# Reshaping a nanobody against a Sphingomonas response regulator

The starting design is a 126-residue nanobody (VHH), modelled with its three binding loops (CDRs) and part of its framework against the helices and loops of a two-component system response regulator from Sphingomonas oleivorans. All structures here are computed, and the effect of each substitution is deduced from the predicted interface rather than measured.

Target sequence: MVIAIVDDDKAVLDAMSSFIRSLGYRVRTFQSGKAFLDHEGIGEIACLFTDIQMPGLSGFELHDIVRLNRPAIPVVLMTALADASVRARALSSGARCFLEKPIAGREIMNCLSGIFDA

Starting nanobody: QVQLVESGGGLVQAGGSLRLSCAASGRTGNILVMGWFRQAPGKEREIVGAILIDSGKAYYADSVRGRVTISRDYAQNTVYLQMNSLKPEDTAVYYCAAIDVDDDSSPGRVGKWKYWGQGTQVTVSS

Folding the sequences together gives this model.
């Protein structure tokens, strides 16, 4: 199973990819939503983690487009929340998980468990 | 800094075809994605599909998959929505929208399609 991670912060990508690989997943990292959407291997992606607040495509806009993909790709939204409206939108968006930075490894494990072990 | 103008809407009989255009003007070089949305009376606006401007890769909602095609004329900054086998359920105002590269000048705005056209009415009679 391939997990994709989209975040414009390279340090976040490195830390998360290392942790998710340690759980036994393959990982692809992208520094932008556009790079992810252009990826020719999007059909192999089993789950997408994306930051909400990014230059260009935000995680919400990325999710709007990704939900059109078939087969469906579960989406996990990540953010350092700015206000209640962002949190409310994330919770009503249809994302499988919503994770607030800083993200503990147990939160990632619980989220993936809910997606793949259900 | 980007203006979007839709055209091509109108009245069409069920089973017919219609081609919508969305012309972009202004600072169009930074547009990443253009999308088509629609809103029927009493319903929430829904995405119809989207196209990545550089690659031409397109995504479609299930409700229209197989009946519509999104294409672009990169040189003219225009995106098209070709709709075939139209049904009365396709009756709506159709909107074009765009996302550009949103650098450090737009703090606090998250997850918004940034530019929107005024909409064009499509009415499908039975």

Numbering is sequential along each chain and follows no antibody scheme. In CDR1, Leu32 lies against target Lys34 and Gly56, and Val33 against target Leu57. CDR2 covers target Leu37 with Leu52 and Tyr59, while its Asp54 and Ser55 pair with target Lys34 and Asp38. CDR3 brings Ile99 and the stretch from Val110 to Trp113 to the surface around target Glu61, and framework Asp62 forms a salt bridge with target Arg70.

Each variant is built from, and compared with, the baseline: the best design up to that point.

## CDR3 beside the target's Gly56 loop and Glu61 helix

Asp103→Ser, in CDR3, is predicted to strengthen binding. The aspartate has no consistent partner, whereas the serine settles against target Gly56. Glycine leaves the loop's backbone exposed, and a small neutral side chain can probably approach it more easily than a charged one that must shed water. This variant becomes the baseline.

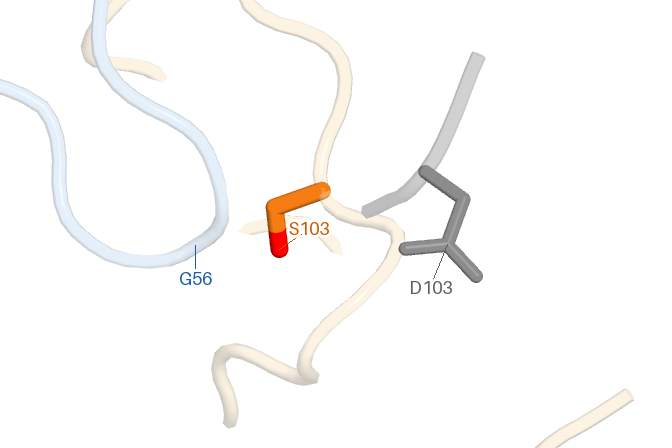
Asp103→Ser beside target Gly56, with the old binder laid onto the new pose, the old side chain gray, the new one orange and the target blue. Each close-up shows one of several predicted models, with close polar atoms joined by dashes; the text follows the consensus of the predictions, so the two can differ.

Further along CDR3, Lys112→Ser leaves predicted binding about the same and is not kept. Both residues hydrogen-bond to target Glu61 through their backbone, which needs no particular side chain. Binder Ile99 also regains a contact with target Leu57 that the baseline lacks, though without evident benefit.

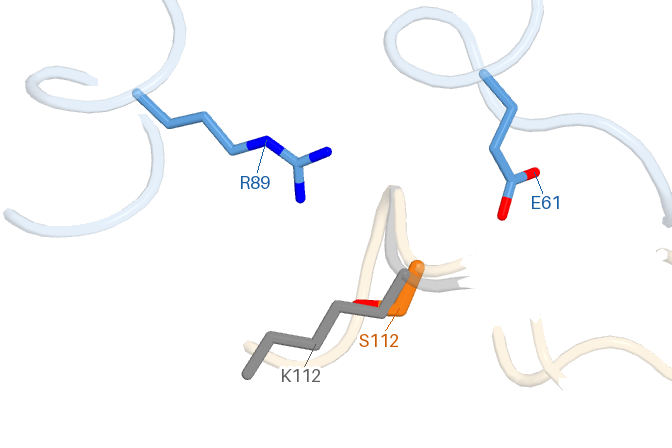
Lys112→Ser with target Glu61 and Arg89.

## The helical face around target Leu37 and Ile65

With Ser55→Gly in CDR2, the modelled interface deteriorates sharply. Serine hydrogen-bonds to target Asp38, while glycine makes no lasting contact. Removing a hydroxyl that suits this carboxylate is the likely cost, and glycine may also loosen the loop.

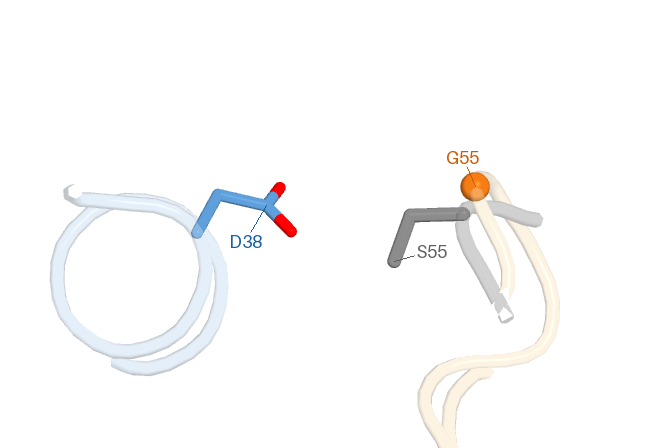
Ser55→Gly next to target Asp38.

Trp113→Phe, in CDR3, is strongly disfavored by the calculation. In the baseline, tryptophan spans target Glu61 and Ile65, a helical turn apart. Phenylalanine keeps Glu61 but loses Ile65, suggesting that the site needs the reach of the larger indole ring.

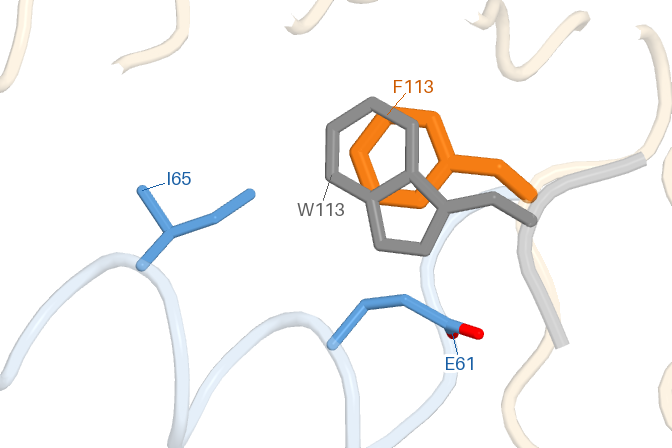
Trp113→Phe against target Glu61 and Ile65.

Val33→Met/Leu52→Tyr, which enlarges side chains in CDR1 and CDR2, is predicted to bind far worse. Val33 rests on target Leu57 and Leu52 on target Leu37 and Asp38, but the variant cannot be placed reliably. Crowding is plausible, although neither substitution can be singled out.

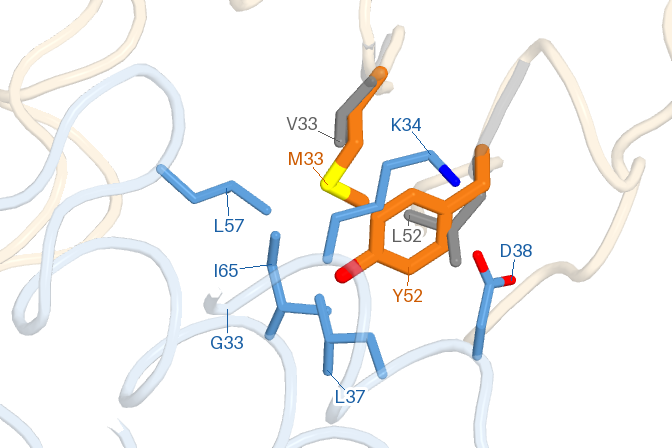
Val33→Met/Leu52→Tyr laid onto the earlier pose, among target residues including Leu37, Asp38, Leu57 and Ile65.

The predicted effect of Lys57→Gly/Asp100→Met, in CDR2 and CDR3, is roughly neutral. Binder Lys57 hydrogen-bonds to the backbone of target Leu37 and His39, whereas the glycine only grazes target Ala84 and Ala88. Met100 loses the aspartate's faint contact with target Gly56. The nanobody now sits differently, so the result does not show that the lysine is dispensable in the original pose. The baseline stays.

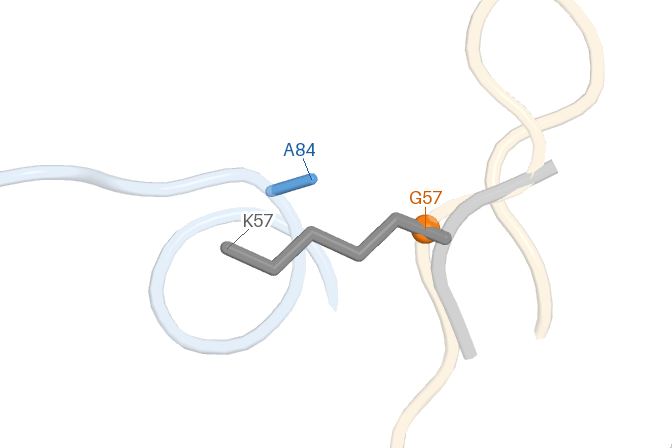
Lys57→Gly near target Ala84, with the old binder laid onto the new pose.

Val33→Tyr alone is predicted to weaken binding greatly. The compact CDR1 valine meets target Leu57, and with tyrosine no dependable pose emerges. Together with the methionine-containing variant, this suggests a hydrophobic site with little spare room.

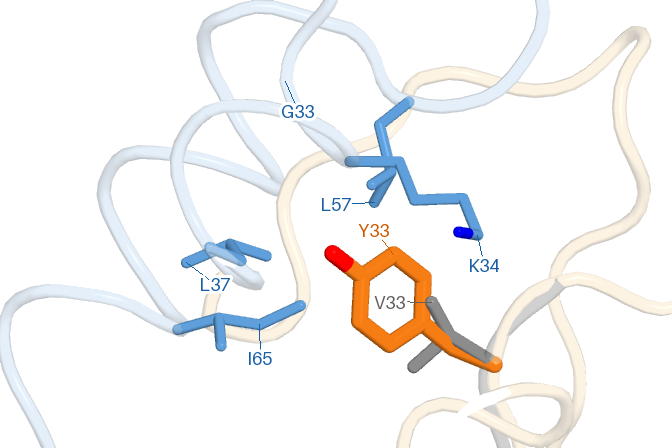
Val33→Tyr laid onto the earlier pose, with target Gly33, Lys34, Leu37, Leu57 and Ile65.

Ser55→Lys/Trp113→Phe has a strongly negative predicted effect. The original residues engage target Asp38 and the Glu61 and Ile65 patch respectively, while the variant's placement is uncertain. Lysine could in principle pair with Asp38, but it does not rescue the phenylalanine substitution, and its own effect is not isolated.

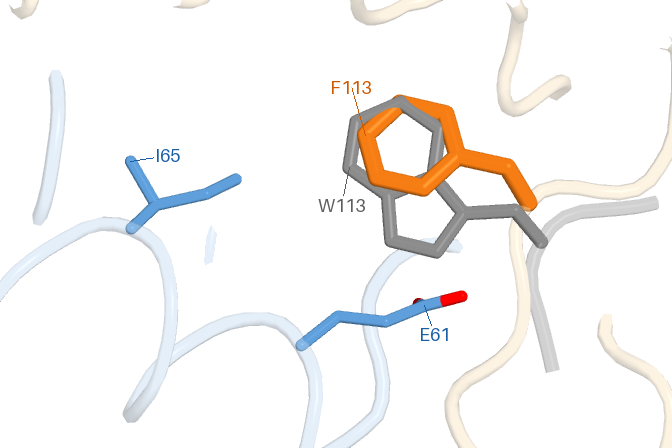
Trp113→Phe in the double variant, with target Glu61 and Ile65.

The calculation disfavors Asp54→Ser in CDR2. Aspartate forms a salt bridge with target Lys34 while lying near the like charge of target Asp38. Serine removes that repulsion but offers Lys34 only a hydrogen bond, so the charge pair appears worth its price. Neighbors may contribute too: binder Lys57 loses its bond to target His39, and Tyr59 its contact with target Ile42.

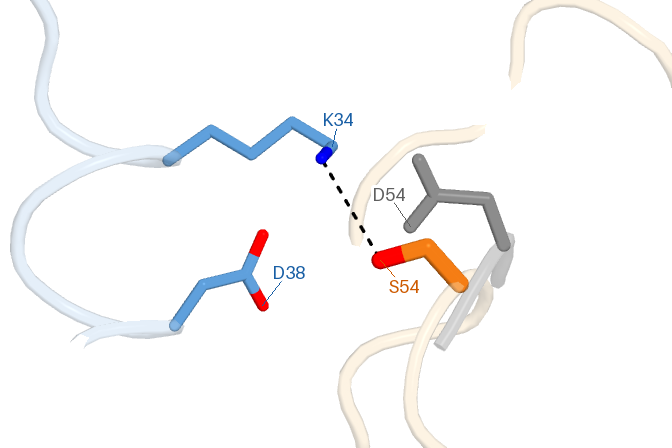
Asp54→Ser with target Lys34 and Asp38.

## CDR contacts from target Lys34 to the Gln53 loop

Ala58→Thr/Pro107→Ser is predicted to bind worse. In CDR2, alanine has no regular partner and threonine just brushes target Asn69. In CDR3, proline skims target Gln53, Asp83, Ser85 and Val86, which serine does not. Such light contacts explain little, though losing proline's rigidity could unsettle the loop.

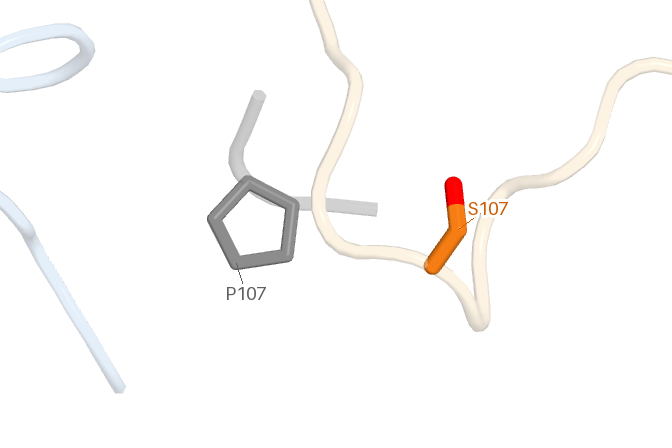
Pro107→Ser, with the old binder laid onto the new pose and no target residue near enough to draw.

Leu52→Ile makes no appreciable difference to the calculated outcome, and leucine is retained. This CDR2 side chain stays on target Leu37 while trading target Asp38 for Lys34. An aliphatic residue of the same size seems to serve equally well despite its different branching.

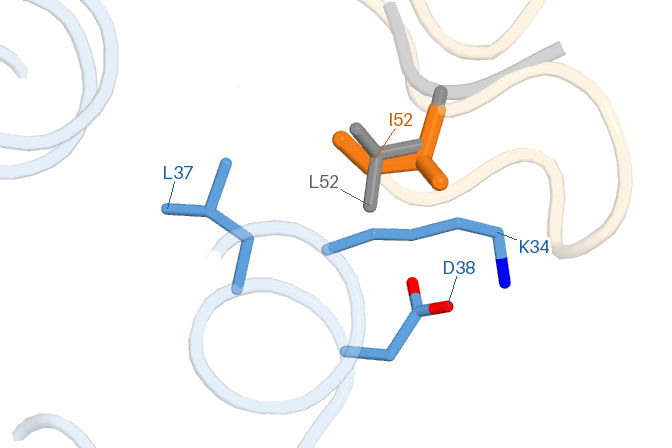
Leu52→Ile among target Lys34, Leu37 and Asp38.

For Leu32→Tyr/Val110→Ala, the modelled interface deteriorates markedly. In CDR1, a loosely engaged leucine becomes a tyrosine that lies along target Lys34 and hydrogen-bonds to its backbone and to Asp38. In CDR3, however, valine's contacts with target Ile52 and Phe60 and its backbone bond to Arg89 vanish, leaving alanine only glancing off Met54, Gly56 and Ser58. Binder Val33 and Ser103 also lose their contacts. Lost hydrophobic burial may outweigh the new polar bonds, or the tyrosine may itself displace the binder.

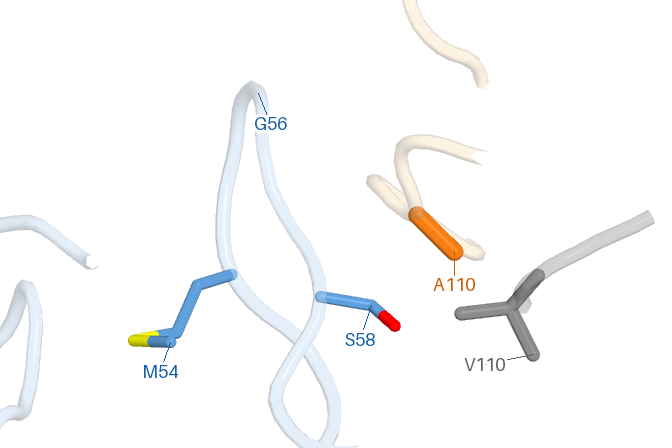
Val110→Ala near target Met54, Gly56 and Ser58, with the old binder laid onto the new pose.

The CDR3 variant Ser103→Glu/Ser105→Gly/Pro107→Phe is heavily disfavored by the calculation. In the baseline, Ser103 meets target Gly56, Ser105 meets target Gln53, and Pro107 sits lightly nearby. The variant has no trustworthy pose, so added charge, flexibility and bulk all remain possible causes.

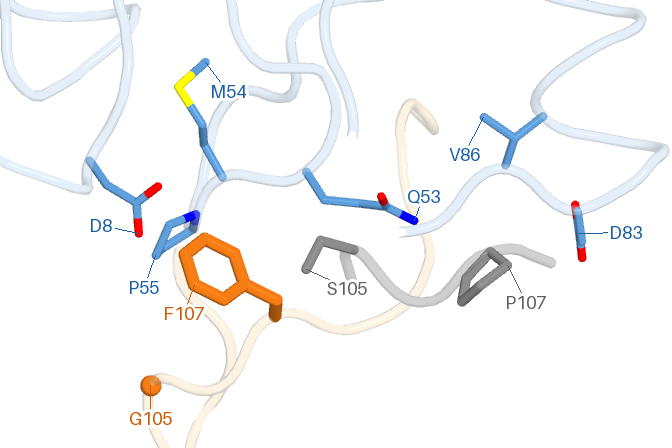
Ser105→Gly/Pro107→Phe laid onto the earlier pose, near target residues including Gln53, Met54, Pro55 and Val86.

With Ile99→Val/Val101→Glu, near the beginning of CDR3, the modelled interface improves. Val99 contacts target Leu57 as well as Glu61, and Glu101 turns a marginal contact with target Gly56 into a backbone-to-backbone hydrogen bond. Binder Trp113 gains a backbone bond to target Glu61, while Tyr59 leaves target Ile42. The Leu57 contact also appears in neutral and disfavored variants, so better seating of the CDR3 backbone is the likelier explanation. Neither substitution is tested alone, and both enter the baseline.

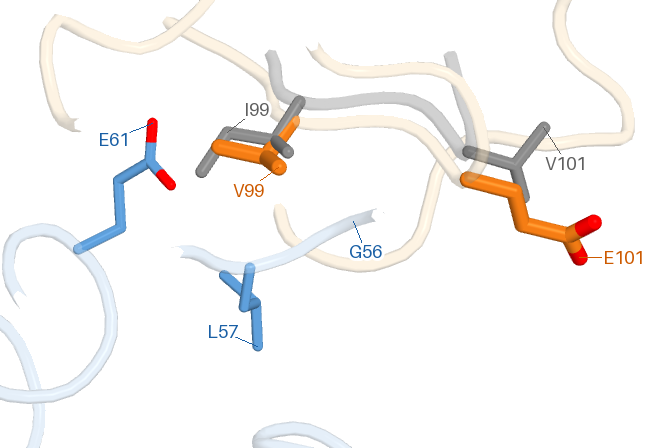
Ile99→Val/Val101→Glu with target Gly56, Leu57 and Glu61.

## The target's Ile65 helix and Met54 loop

Val33→Tyr/Ala50→Val/Ser105→Trp adds bulk to every CDR and is predicted to bind much worse. Val33 and Ala50 now both rest against target Ile65, while Ser105 touches target Gln53 and hydrogen-bonds to the Met54 backbone. The variant yields no reliable placement. Tyr33 alone was strongly disfavored earlier, so little can be concluded about its companions.

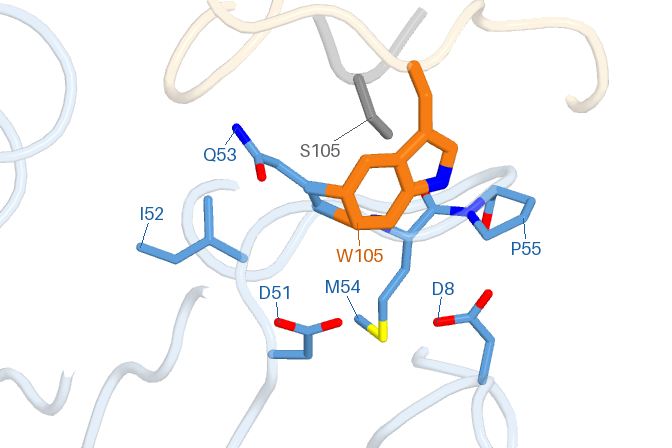
Ser105→Trp with target Asp8 and the stretch from Asp51 to Pro55.

On its own, Ser105→Phe in CDR3 has a large negative predicted effect. The ring spreads over target Gln53, Met54 and Pro55 but gives up the hydrogen bond to the Met54 backbone. Elsewhere, binder Tyr59 gains contact with target Asn69, and framework Asp62 and Arg65 part from target Arg70, losing a salt bridge along with a repulsion. The bulky ring may be shifting the whole nanobody, a reminder that broader local contact need not help.

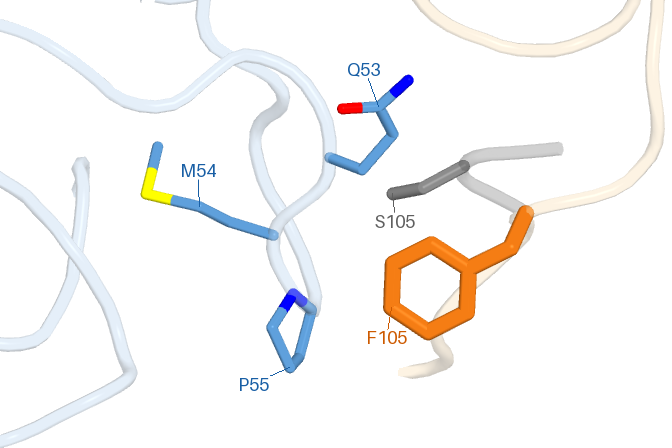
Ser105→Phe against target Gln53, Met54 and Pro55.

Ala50→Leu/Gly111→Leu/Lys112→Arg, spanning CDR2 and CDR3, is predicted to weaken binding severely. Ala50 lies against target Ile65, the Gly111 backbone bonds to target Ser58 and Arg89, and Lys112 grazes target Glu61 and Arg89. The variant's pose is too uncertain to interpret. Either leucine might crowd the interface, but the cause is unresolved.

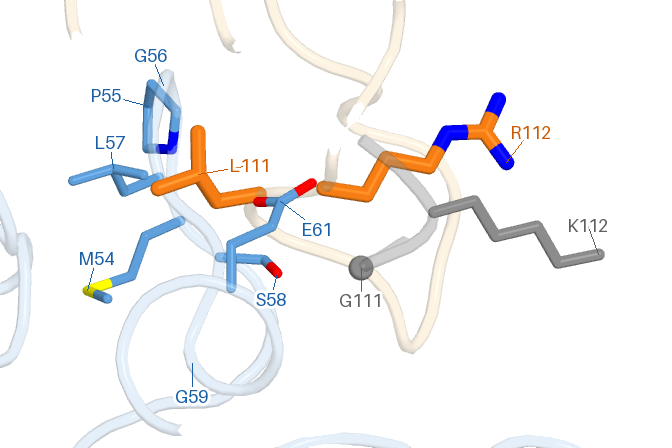
Gly111→Leu/Lys112→Arg laid onto the earlier pose, beside target Met54 through Gly59 and Glu61.

Tyr59→Trp/Asp100→Tyr/Gly111→Glu, also spanning CDR2 and CDR3, is favored by the calculation and becomes the baseline. Trp59 keeps the tyrosine's hydrophobic partners, target Leu37, Ile65 and Leu68, and exchanges a hydrogen bond to the Leu37 backbone for contact and a hydrogen bond with Asn69. Position 100 still only brushes target Gly56, while Glu111 loses glycine's backbone bonds and scarcely reaches target Arg89.

Elsewhere, binder Ser105 gains contact with target Met54, and Lys112 approaches the like charge of target Arg89. Binder Asp54 nears target Asp38 and lies less snugly against Lys34. A broad indole on a hydrophobic patch is an appealing explanation for the gain, but no variant isolates it.

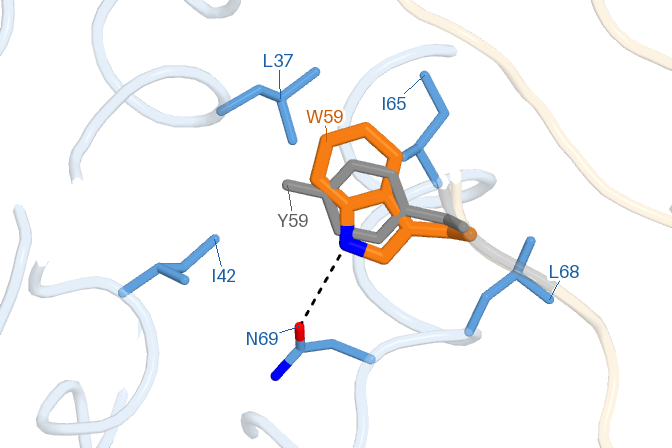
Tyr59→Trp with target Leu37, Ile42, Ile65, Leu68 and Asn69.

## The interface as a whole

The best design overall carries Tyr59→Trp/Ile99→Val/Asp100→Tyr/Val101→Glu/Asp103→Ser/Gly111→Glu. It is predicted to bind far better than the starting nanobody, and its interface is modelled with confidence.

Final nanobody: QVQLVESGGGLVQAGGSLRLSCAASGRTGNILVMGWFRQAPGKEREIVGAILIDSGKAWYADSVRGRVTISRDYAQNTVYLQMNSLKPEDTAVYYCAAVYEDSDSSPGRVEKWKYWGQGTQVTVSS

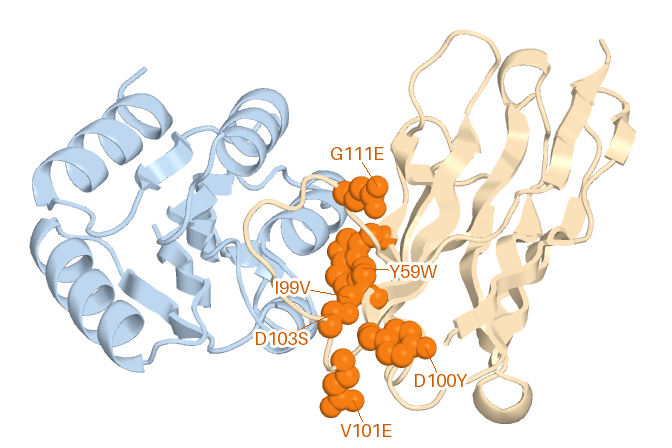
The final complex, with the target pale blue, the binder pale orange and the side chains that differ from the start as orange spheres.

On the hydrophobic surface formed by target Leu37, Leu57, Ile65 and Leu68, the predictions favor side chains matched to the available space. That means tryptophan at binder position 113, a large aromatic at 59, leucine or isoleucine at 52, and compact valine at 33. The best design also keeps Ala50 and Val110, though these were changed only in combinations.

Along the target loop from Gln53 to Gly56, the predictions favor a close approach by CDR3, with small polar serines at 103 and 105 and the Val99/Glu101 pair. Much of the hydrogen bonding here runs between backbones. Glycine at binder position 111 is not essential, at least alongside Trp59 and Tyr100.

Among polar contacts, the calculation prefers binder Asp54 opposite target Lys34. It also prefers serine to glycine at 55, although that serine's bond to target Asp38 is not evident in the final model. Binder Asp62 and Lys112 finish in salt bridges with target Arg70 and Asp64. The changes the predictions most clearly discourage are bulky rings at binder positions 33 and 105, a smaller ring at 113, glycine at 55 and loss of the negative charge at 54.